Engineer: The target is the DUF2969 domain-containing protein from Lactobacillaceae, possibly just one domain of it: MSKKKQNIDVNLDEKKNSKGEVVQTLKIGSELIGEITTKESGMVADYRHKKTFPVKTVDEGIQMLISEYNLHH

The starting nanobody, numbered sequentially like the target, is: DVQLVESGGGLVQAGGSLRLSCAASGFTLDDYDVYWGRQAPGKGREWVSGILKVMDTRAYASSVKGRFTISRDNAKNTLYLQMNNLKPEDTALYYCVKSRGSDGSPLTLDDRYNYWGQGTQVTVSS

In silico complex, binder last:
């Protein structure tokens, strides 16, 4: 059986950190997967405070975080 | 030309349901990140829910998770928002939003990155 694509439902909220930077928080269910922070120098995805990835878009950040989650959850 | 035409708003009692529609033309919904945003009187814009191109991800703000369901009908090029268990704090003008770029963009309500519809009013009475 082959499926090309599977829908994923996430909880995505926006906040500002203590530096005033915009942060998107990604959860699956009630589980925090990571954060995507928009800094002056660029966007960074942070998987559970363990690993970071420079990214160009929120979409790329979500992809990286979900990929890490699937590898380590 | 890109057009987004929202409909389905109205007056509803708390606990009730509404289904919003956004008819899109001038582009294919499946090629872009698409969102619902809202603005209550005297408040800033609030991101509500979106379908992101990445893995066809359906994303929800915590304030609506479990109550709202976003969906898309590609044959009709239409985006939907099913709103259940409505609360007075859901009262707002609801906007359909399309990202300008097809390769993904910041998930923001910034005019530089998005196209907006005119909105449809949802009013939830207690």
């Amino acid at each position: 059986m082959s499926k090309k694509k599977q829908n994923i439902d996430v909880n995505l909220d926006e906040k500002k950190n203590s530096k005033g930077e915009v942060v998107q928080t990604l959860k699956i269910g009630s589980e925090l997967i990571g954060e995507i922070t928009t800094k002056e120098s660029g966007m960074v995805a942070d998987y559970r405070h363990k690993k970071t990835f420079p990214v160009k878009t929120v979409d790329e950040g979500i992809q990286m975080l979900i990929s890490e989650y699937n590898l380590h959850h | 030309d890109v057009q987004l035409v929202e409909s389905g708003g109205g007056l509803v009692q708390a606990g009730g349901s509404l289904r919003l529609s956004c008819a899109a033309s001038g582009f294919t919904l499946d090629d872009y990140d698409v969102y619902w945003g809202r603005q209550a009187p005297g408040k800033g814009r609030e991101w509500v829910s979106g379908i992101l191109k990445v893995m066809d991800t359906r994303a929800y703000a915590s304030s609506v998770k479990g109550r709202f369901t976003i969906s898309r009908d590609n044959a009709k090029n239409t985006l939907y928002l099913q709103m259940n268990n409505l609360k007075p704090e859901d009262t707002a003008l609801y906007y359909c939003v399309k990202s300008r770029g097809s390769d993904g963009s910041p998930l923001t309500l910034d005019d530089r990155y998005n196209y907006w519809g005119q909105g449809t009013q949802v009013t939830v009475s207690s």

Analyst: Every structure here, and every gain, loss or unchanged result, is computed rather than measured.

Engineer: What does L52R+T57E do in the nanobody's CDR2?

Analyst: It is predicted to be very harmful, and the variant cannot be placed reliably on the target. Originally, binder Leu52 rests against the target's helical Ile62, and binder Thr57 against Val10 in a target strand. Putting charges beside these hydrophobic residues is probably costly, though either mutation could be responsible.

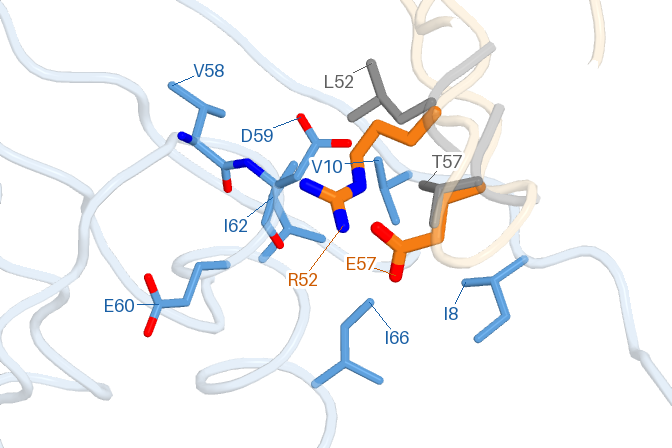
L52R+T57E is overlaid on the earlier pose near target Val10 and Ile62, with old side chains gray, new ones orange and target residues blue. Here and below, any dashes link polar atoms that lie close in one sampled model; the text goes by what most predictions agree on, which may be fewer bonds.

Engineer: And R58K, also in CDR2?

Analyst: That is predicted to be harmless, with no real gain either. Binder Arg58 lies against target Asn7 and Asp9, forms a salt bridge with Asp9, and makes backbone hydrogen bonds to Ile8 and Val10. Lysine retains only the Val10 bond, so that particular salt bridge seems dispensable when a long, positive side chain remains. The starting design stays the current lead.

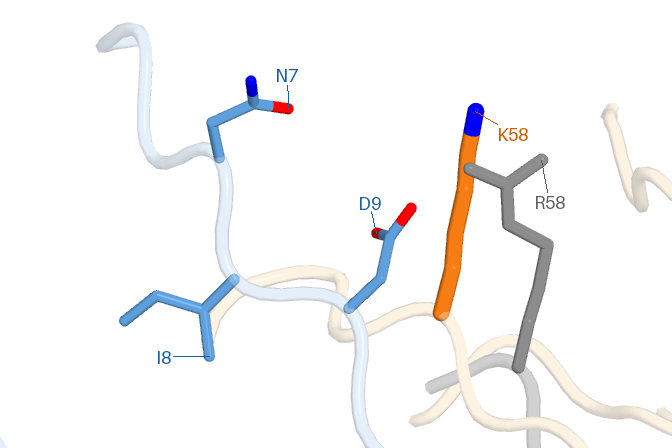
R58K is shown with target Asn7, Ile8 and Asp9.

Engineer: What about K53R+V54I+T57P in CDR2, together with L107V in CDR3?

Analyst: The modelled interface deteriorates, and no dependable pose emerges. In the current lead, binder Lys53 grazes target Asp59, Val54 meets target Ile62 and Gln63, and Thr57 meets target Val10. Binder Leu107 touches target Leu12 and Val58 and has a backbone hydrogen bond involving Gln24. Proline might distort the stretch that pairs with the target's strand, but its effect isn't isolated.

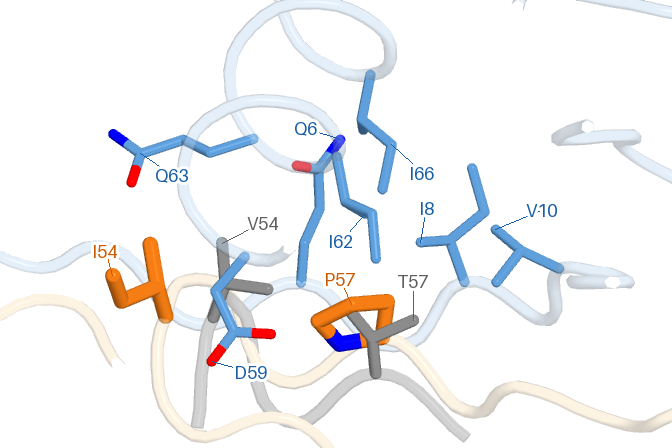
T57P and V54I are shown with target Ile8, Val10, Ile62 and Gln63.

Engineer: How does D33E+A59V fare, in CDR1 and CDR2?

Analyst: It is predicted to impair binding, leaving the pose uncertain. Binder Asp33 sits near the target's equally negative Asp59, and glutamate preserves that mismatch. Binder Ala59 fits against target Leu12, where a branched valine may lack room.

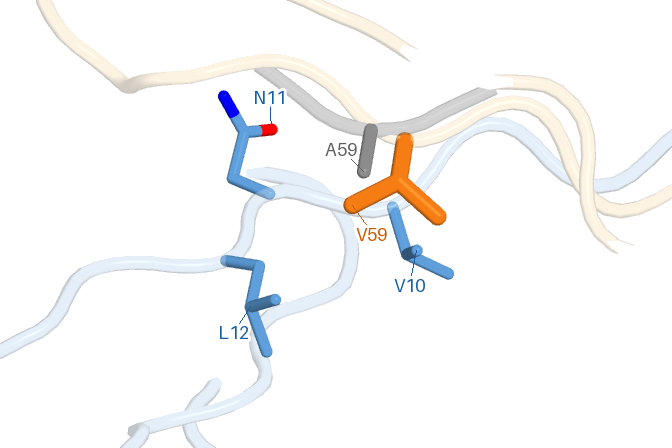
A59V is shown beside target Val10, Asn11 and Leu12.

Engineer: And D33S+S99A, in CDR1 and CDR3?

Analyst: The modelled interface improves, and this becomes the current lead. Binder Ser33 hydrogen-bonds to target Asp59, replacing a like-charge encounter. Elsewhere, binder Lys65 gains a hydrogen bond to target Asn11, and binder Ser105 a backbone-to-backbone bond with target Val58. Binder position 99 has no lasting target contact before or after. Relief of repulsion is a plausible explanation, although the mutations aren't tested separately.

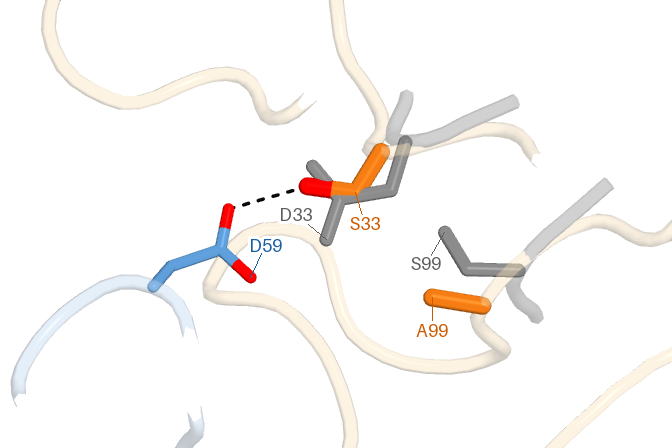
D33S+S99A is shown with target Asp59.

Engineer: What happens with G104D in CDR3?

Analyst: It is predicted to be harmful. Binder Gly104 brushes target Thr57 and Asp59, while aspartate brushes only Asp59, and the neighbouring Ser105 loses its backbone bond to target Val58. Charge repulsion could contribute, as could losing glycine's freedom to turn tightly.

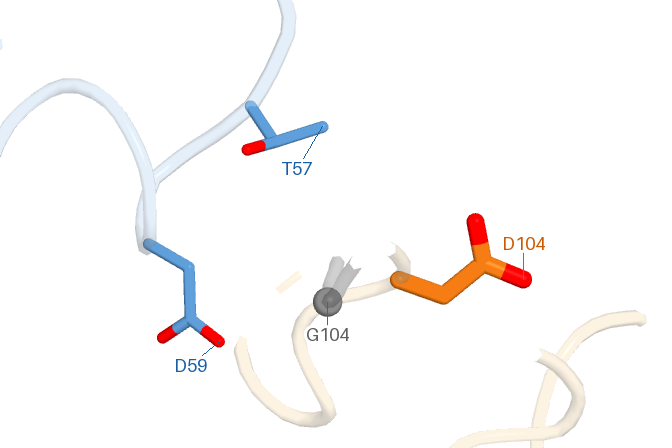
G104D is shown near target Thr57 and Asp59.

Engineer: What about V54L+R58Q+D103Y+P106F, spanning CDR2 and CDR3?

Analyst: The modelled interface deteriorates sharply. The aromatics do find partners: binder Tyr103 lies against target Thr57 and Asp59, and Phe106 reaches target Leu12, Val58 and Ile62, where proline only skimmed Met43. Binder Leu107 also meets target Gln24. However, the backbone bonds from binder 58 to target Ile8 and Val10, from 103 to target Thr57, and from 105 to target Val58 disappear. Binder Leu54 keeps target Gln63 but loses Asp59. The added packing apparently cannot compensate.

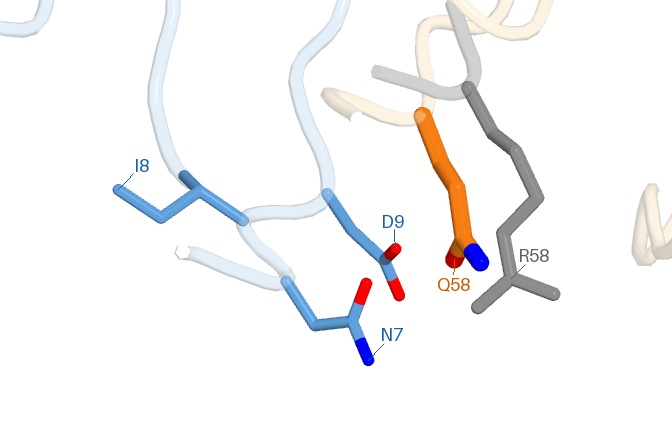
R58Q is shown with target Asn7, Ile8 and Asp9.

Engineer: And Y35Q+D56S+R58K+L107P, across all three CDRs?

Analyst: That is predicted to impair binding severely. The binder loses light contacts from position 35 to target Asp59 and from 56 to target Asn7 and Ile8. Its Lys58 again bonds only to target Val10. Binder Pro107 settles against target Leu12 and Val58, where the current lead's leucine has no stable contact, but the backbone bonds of binder Asp103 and Ser105 vanish. R58K alone is neutral in the starting design, so suspicion falls on the other mutations or the combination.

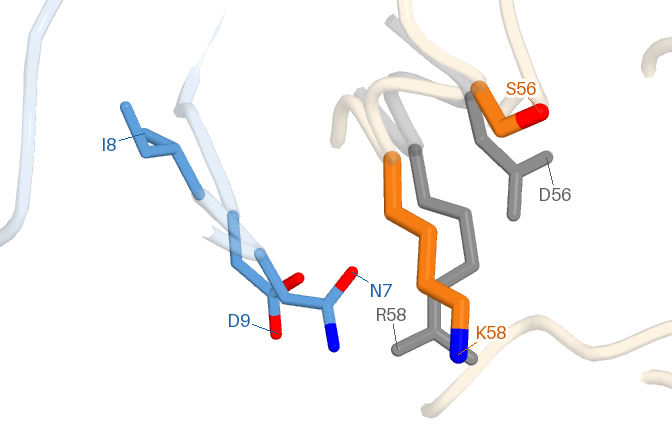
R58K and D56S are shown beside target Asn7, Ile8 and Asp9.

Engineer: What does D103N do by itself in CDR3?

Analyst: It is predicted to be harmful. Binder Asp103 has a backbone-mediated hydrogen bond with target Thr57, which asparagine merely grazes. Binder Ser105 loses its bond to target Val58, and Val54 its contact with target Asp59. New contacts form from binder Thr57 to target Ile66 and from binder Leu107 to target Asp13 and Glu14. Despite their similar shapes, aspartate seems to hold this loop in place better than asparagine.

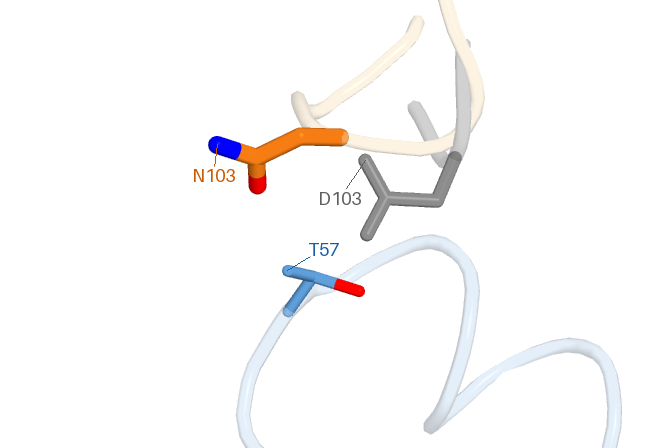
D103N is shown next to target Thr57.

Engineer: How about V54L+T57W in CDR2 with D103Q+G104H in CDR3?

Analyst: This variant is predicted to be very harmful, and the pose shifts. Binder Trp57 spreads beyond target Val10 to Ile8, Ile28, Ile66 and Tyr69. Meanwhile, binder Leu54 loses target Asp59, Gln103 only skims target Thr57, His104 has no lasting contact, and Ser105 loses its backbone bond. Covering more hydrophobic surface need not help when other attachments give way.

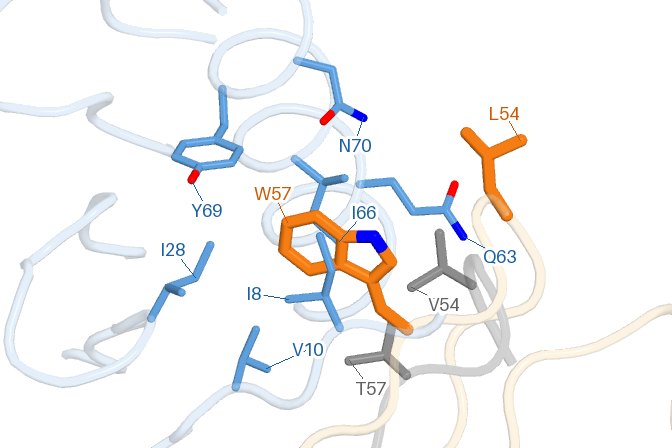
T57W and V54L are shown with target Ile8, Val10, Ile28, Gln63, Ile66 and Tyr69.

Engineer: And D56I in CDR2 with D103S+S105Y+L107E in CDR3?

Analyst: The modelled interface deteriorates. Binder Ile56 stays as peripheral as the aspartate, and Ser103 loses the bond to target Thr57. Binder Tyr105 trades its backbone bond for packing against target Leu12, Val58 and Ile62. Binder Glu107 meets target Thr57 and hydrogen-bonds to the backbone of target Val58. Binder Tyr60 gains a bond to target Asn11, while Val54 loses target Asp59. The rearranged CDR3 may simply fit less well.

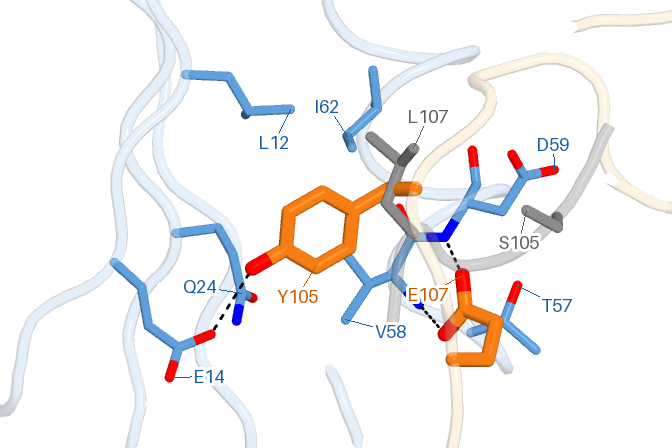
S105Y and L107E are shown near target Leu12, Thr57, Val58 and Ile62, with the old binder overlaid on the new pose.

Engineer: What about V54P+M55V+T57V in CDR2, plus S105G in CDR3?

Analyst: It is predicted to impair binding. Binder Val57 keeps target Val10 and adds Ile66, but Val55 gives up methionine's contact with that same Ile66. Binder Pro54 retains target Gln63 without Asp59, and Gly105 loses the backbone bond to target Val58. Although that bond uses main-chain atoms, serine may help maintain the necessary shape.

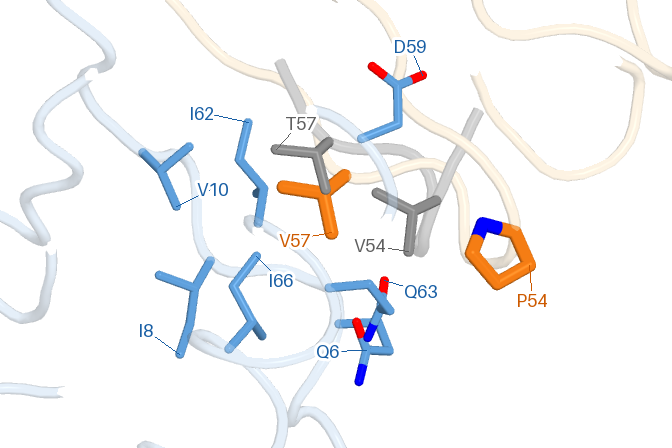
T57V and V54P are shown with target Val10, Asp59, Gln63 and Ile66.

Engineer: What does R58A do alone in CDR2?

Analyst: The modelled interface deteriorates greatly. The backbone bonds from binder Arg58 to target Ile8 and Val10 fade to faint contact. Since lysine is tolerated in the starting design, a long, positive side chain near target Asp9 probably helps support the strand pairing.

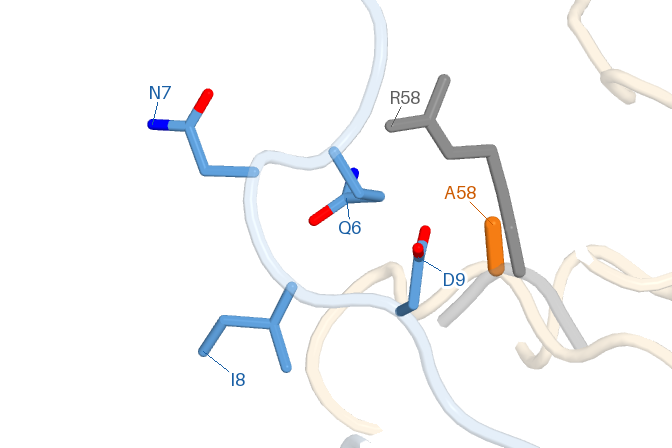
R58A is shown beside target Asn7, Ile8 and Asp9.

Engineer: And R58E in CDR2 with D103E+P106D+L107V in CDR3?

Analyst: That is predicted to be very harmful, with no trustworthy pose from which to read contacts. The mutations alter the binder residues bonded to target Ile8, Val10 and Thr57, and add negative charge facing an already acidic surface. Repulsion between binder Glu58 and target Asp9 is one possible cause.

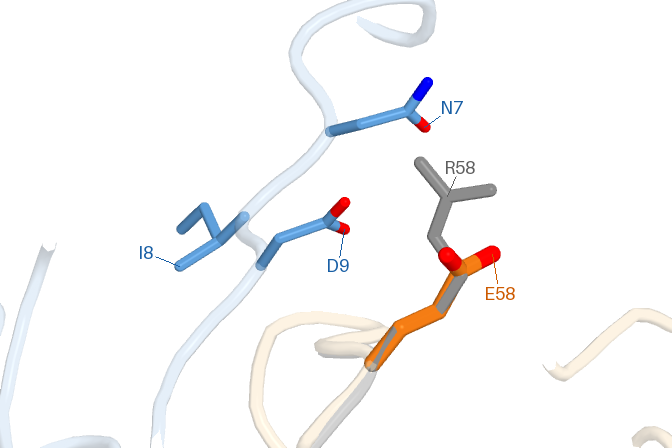
R58E is overlaid on the earlier pose near target Asn7, Ile8 and Asp9.

Engineer: How does D103N+L107P fare in CDR3?

Analyst: It is predicted to be harmful. Binder Pro107 gains contact with target Leu12 and Gln24, but Asn103 loses the bond to target Thr57, and Ser105 the bond to target Val58. Those losses match D103N alone, and proline does not rescue them.

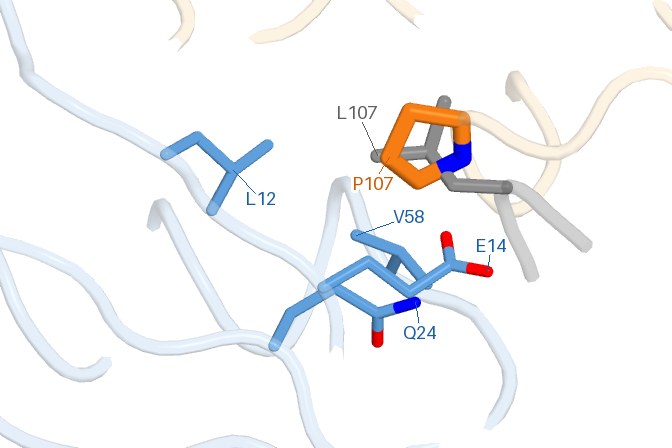
L107P is shown with target Leu12, Glu14, Gln24 and Val58.

Engineer: What about T108L in CDR3?

Analyst: It is predicted to improve binding and becomes the current lead. Binder Thr108 only brushes target Glu14, whereas leucine nestles against Val58 in the target's helix. The longer, nonpolar side chain seems to add hydrophobic contact without costing the loop its hydrogen bonds.

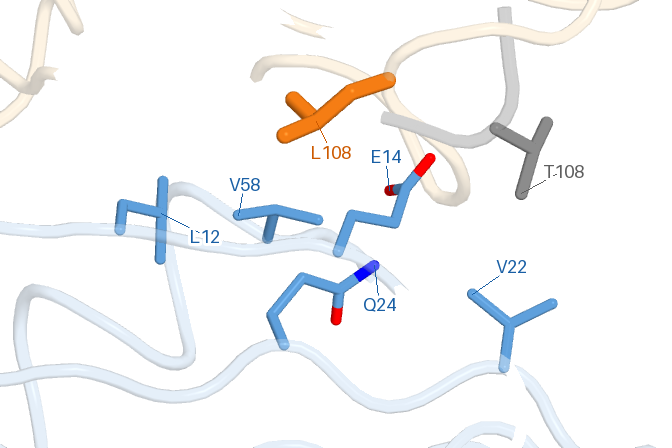
T108L is shown with target Leu12, Glu14, Val22, Gln24 and Val58.

Engineer: And G104V in the same loop?

Analyst: The modelled interface deteriorates. Binder Val104 skims target Asp59 but no longer Thr57, and both Asp103 and Ser105 lose their backbone bonds, though Leu107 gains target Leu12. With both acidic and nonpolar replacements faring worse, glycine's small size or flexibility is probably what matters.

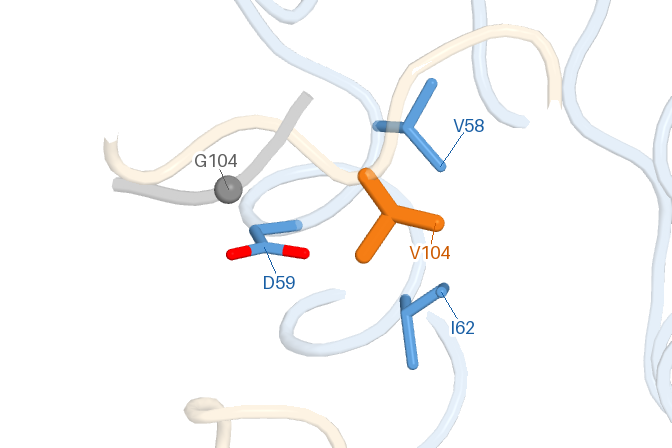
G104V is shown near target Val58, Asp59 and Ile62, with the old binder overlaid on the new pose.

Engineer: What does Y35W+M55G+G101R+L107G do, across the three CDRs?

Analyst: It is predicted to be helpful and becomes the current lead. Binder Gly55 exchanges methionine's contacts with target Gln6 and Ile66 for a backbone hydrogen bond to Gln63. Binder Gly107 gives up leucine's contact with target Val22 and just grazes Val58. Binder Trp35 loses tyrosine's faint contact with target Asp59, and position 101 has no stable contact before or after. The new bond may help, but the contacts don't fully explain the gain, and no single mutation can be credited.

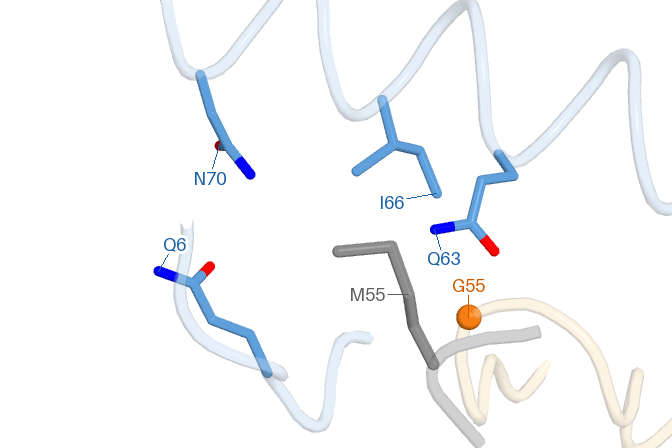
M55G is shown with target Gln6, Gln63, Ile66 and Asn70.

Engineer: Which design comes out best overall?

Analyst: The one carrying D33S+Y35W+M55G+S99A+G101R+L107G+T108L. It is predicted to be far better than the start, with a confidently modelled interface: DVQLVESGGGLVQAGGSLRLSCAASGFTLDDYSVWWGRQAPGKGREWVSGILKVGDTRAYASSVKGRFTISRDNAKNTLYLQMNNLKPEDTALYYCVKARRSDGSPGLLDDRYNYWGQGTQVTVSS

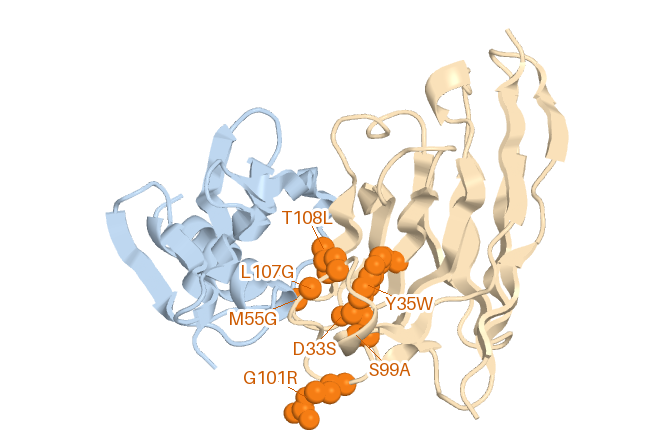
The final complex shows the target in pale blue and the binder in pale orange, with side chains that differ from the start as orange spheres.

Engineer: So what does this target want from a binder?

Analyst: The predictions favor backbone pairing along the target strand at Ile8, Val10 and Leu12, through binder Arg58 and Tyr60. Binder position 58 suits a long, positive side chain. Alongside it, binder Trp47 and the small Ala59 cover target Leu12, Thr57 meets target Val10, and the polar Ser62 bonds to target Asn11 and Asp13.

Along the target's helix, they favor aliphatic side chains: binder Leu52 against target Ile62, Val54 against target Asp59 and Gln63, and Leu108 against target Val58. Binder position 33 appears to suit a small, neutral hydrogen-bonding residue facing target Asp59, and Gly55 offers its backbone to target Gln63, though both come from combined mutations. In CDR3, the predictions favor keeping Asp103, Gly104 and Ser105, which hold the loop against target Thr57, Val58 and Asp59.

They disfavor shortening binder Arg58 to alanine or adding a side chain at 104. Less certainly, they argue against charges on the hydrophobic patch, extra acids near target Asp9 or Asp59, and bulky aromatics that gain contact while backbone hydrogen bonds are lost.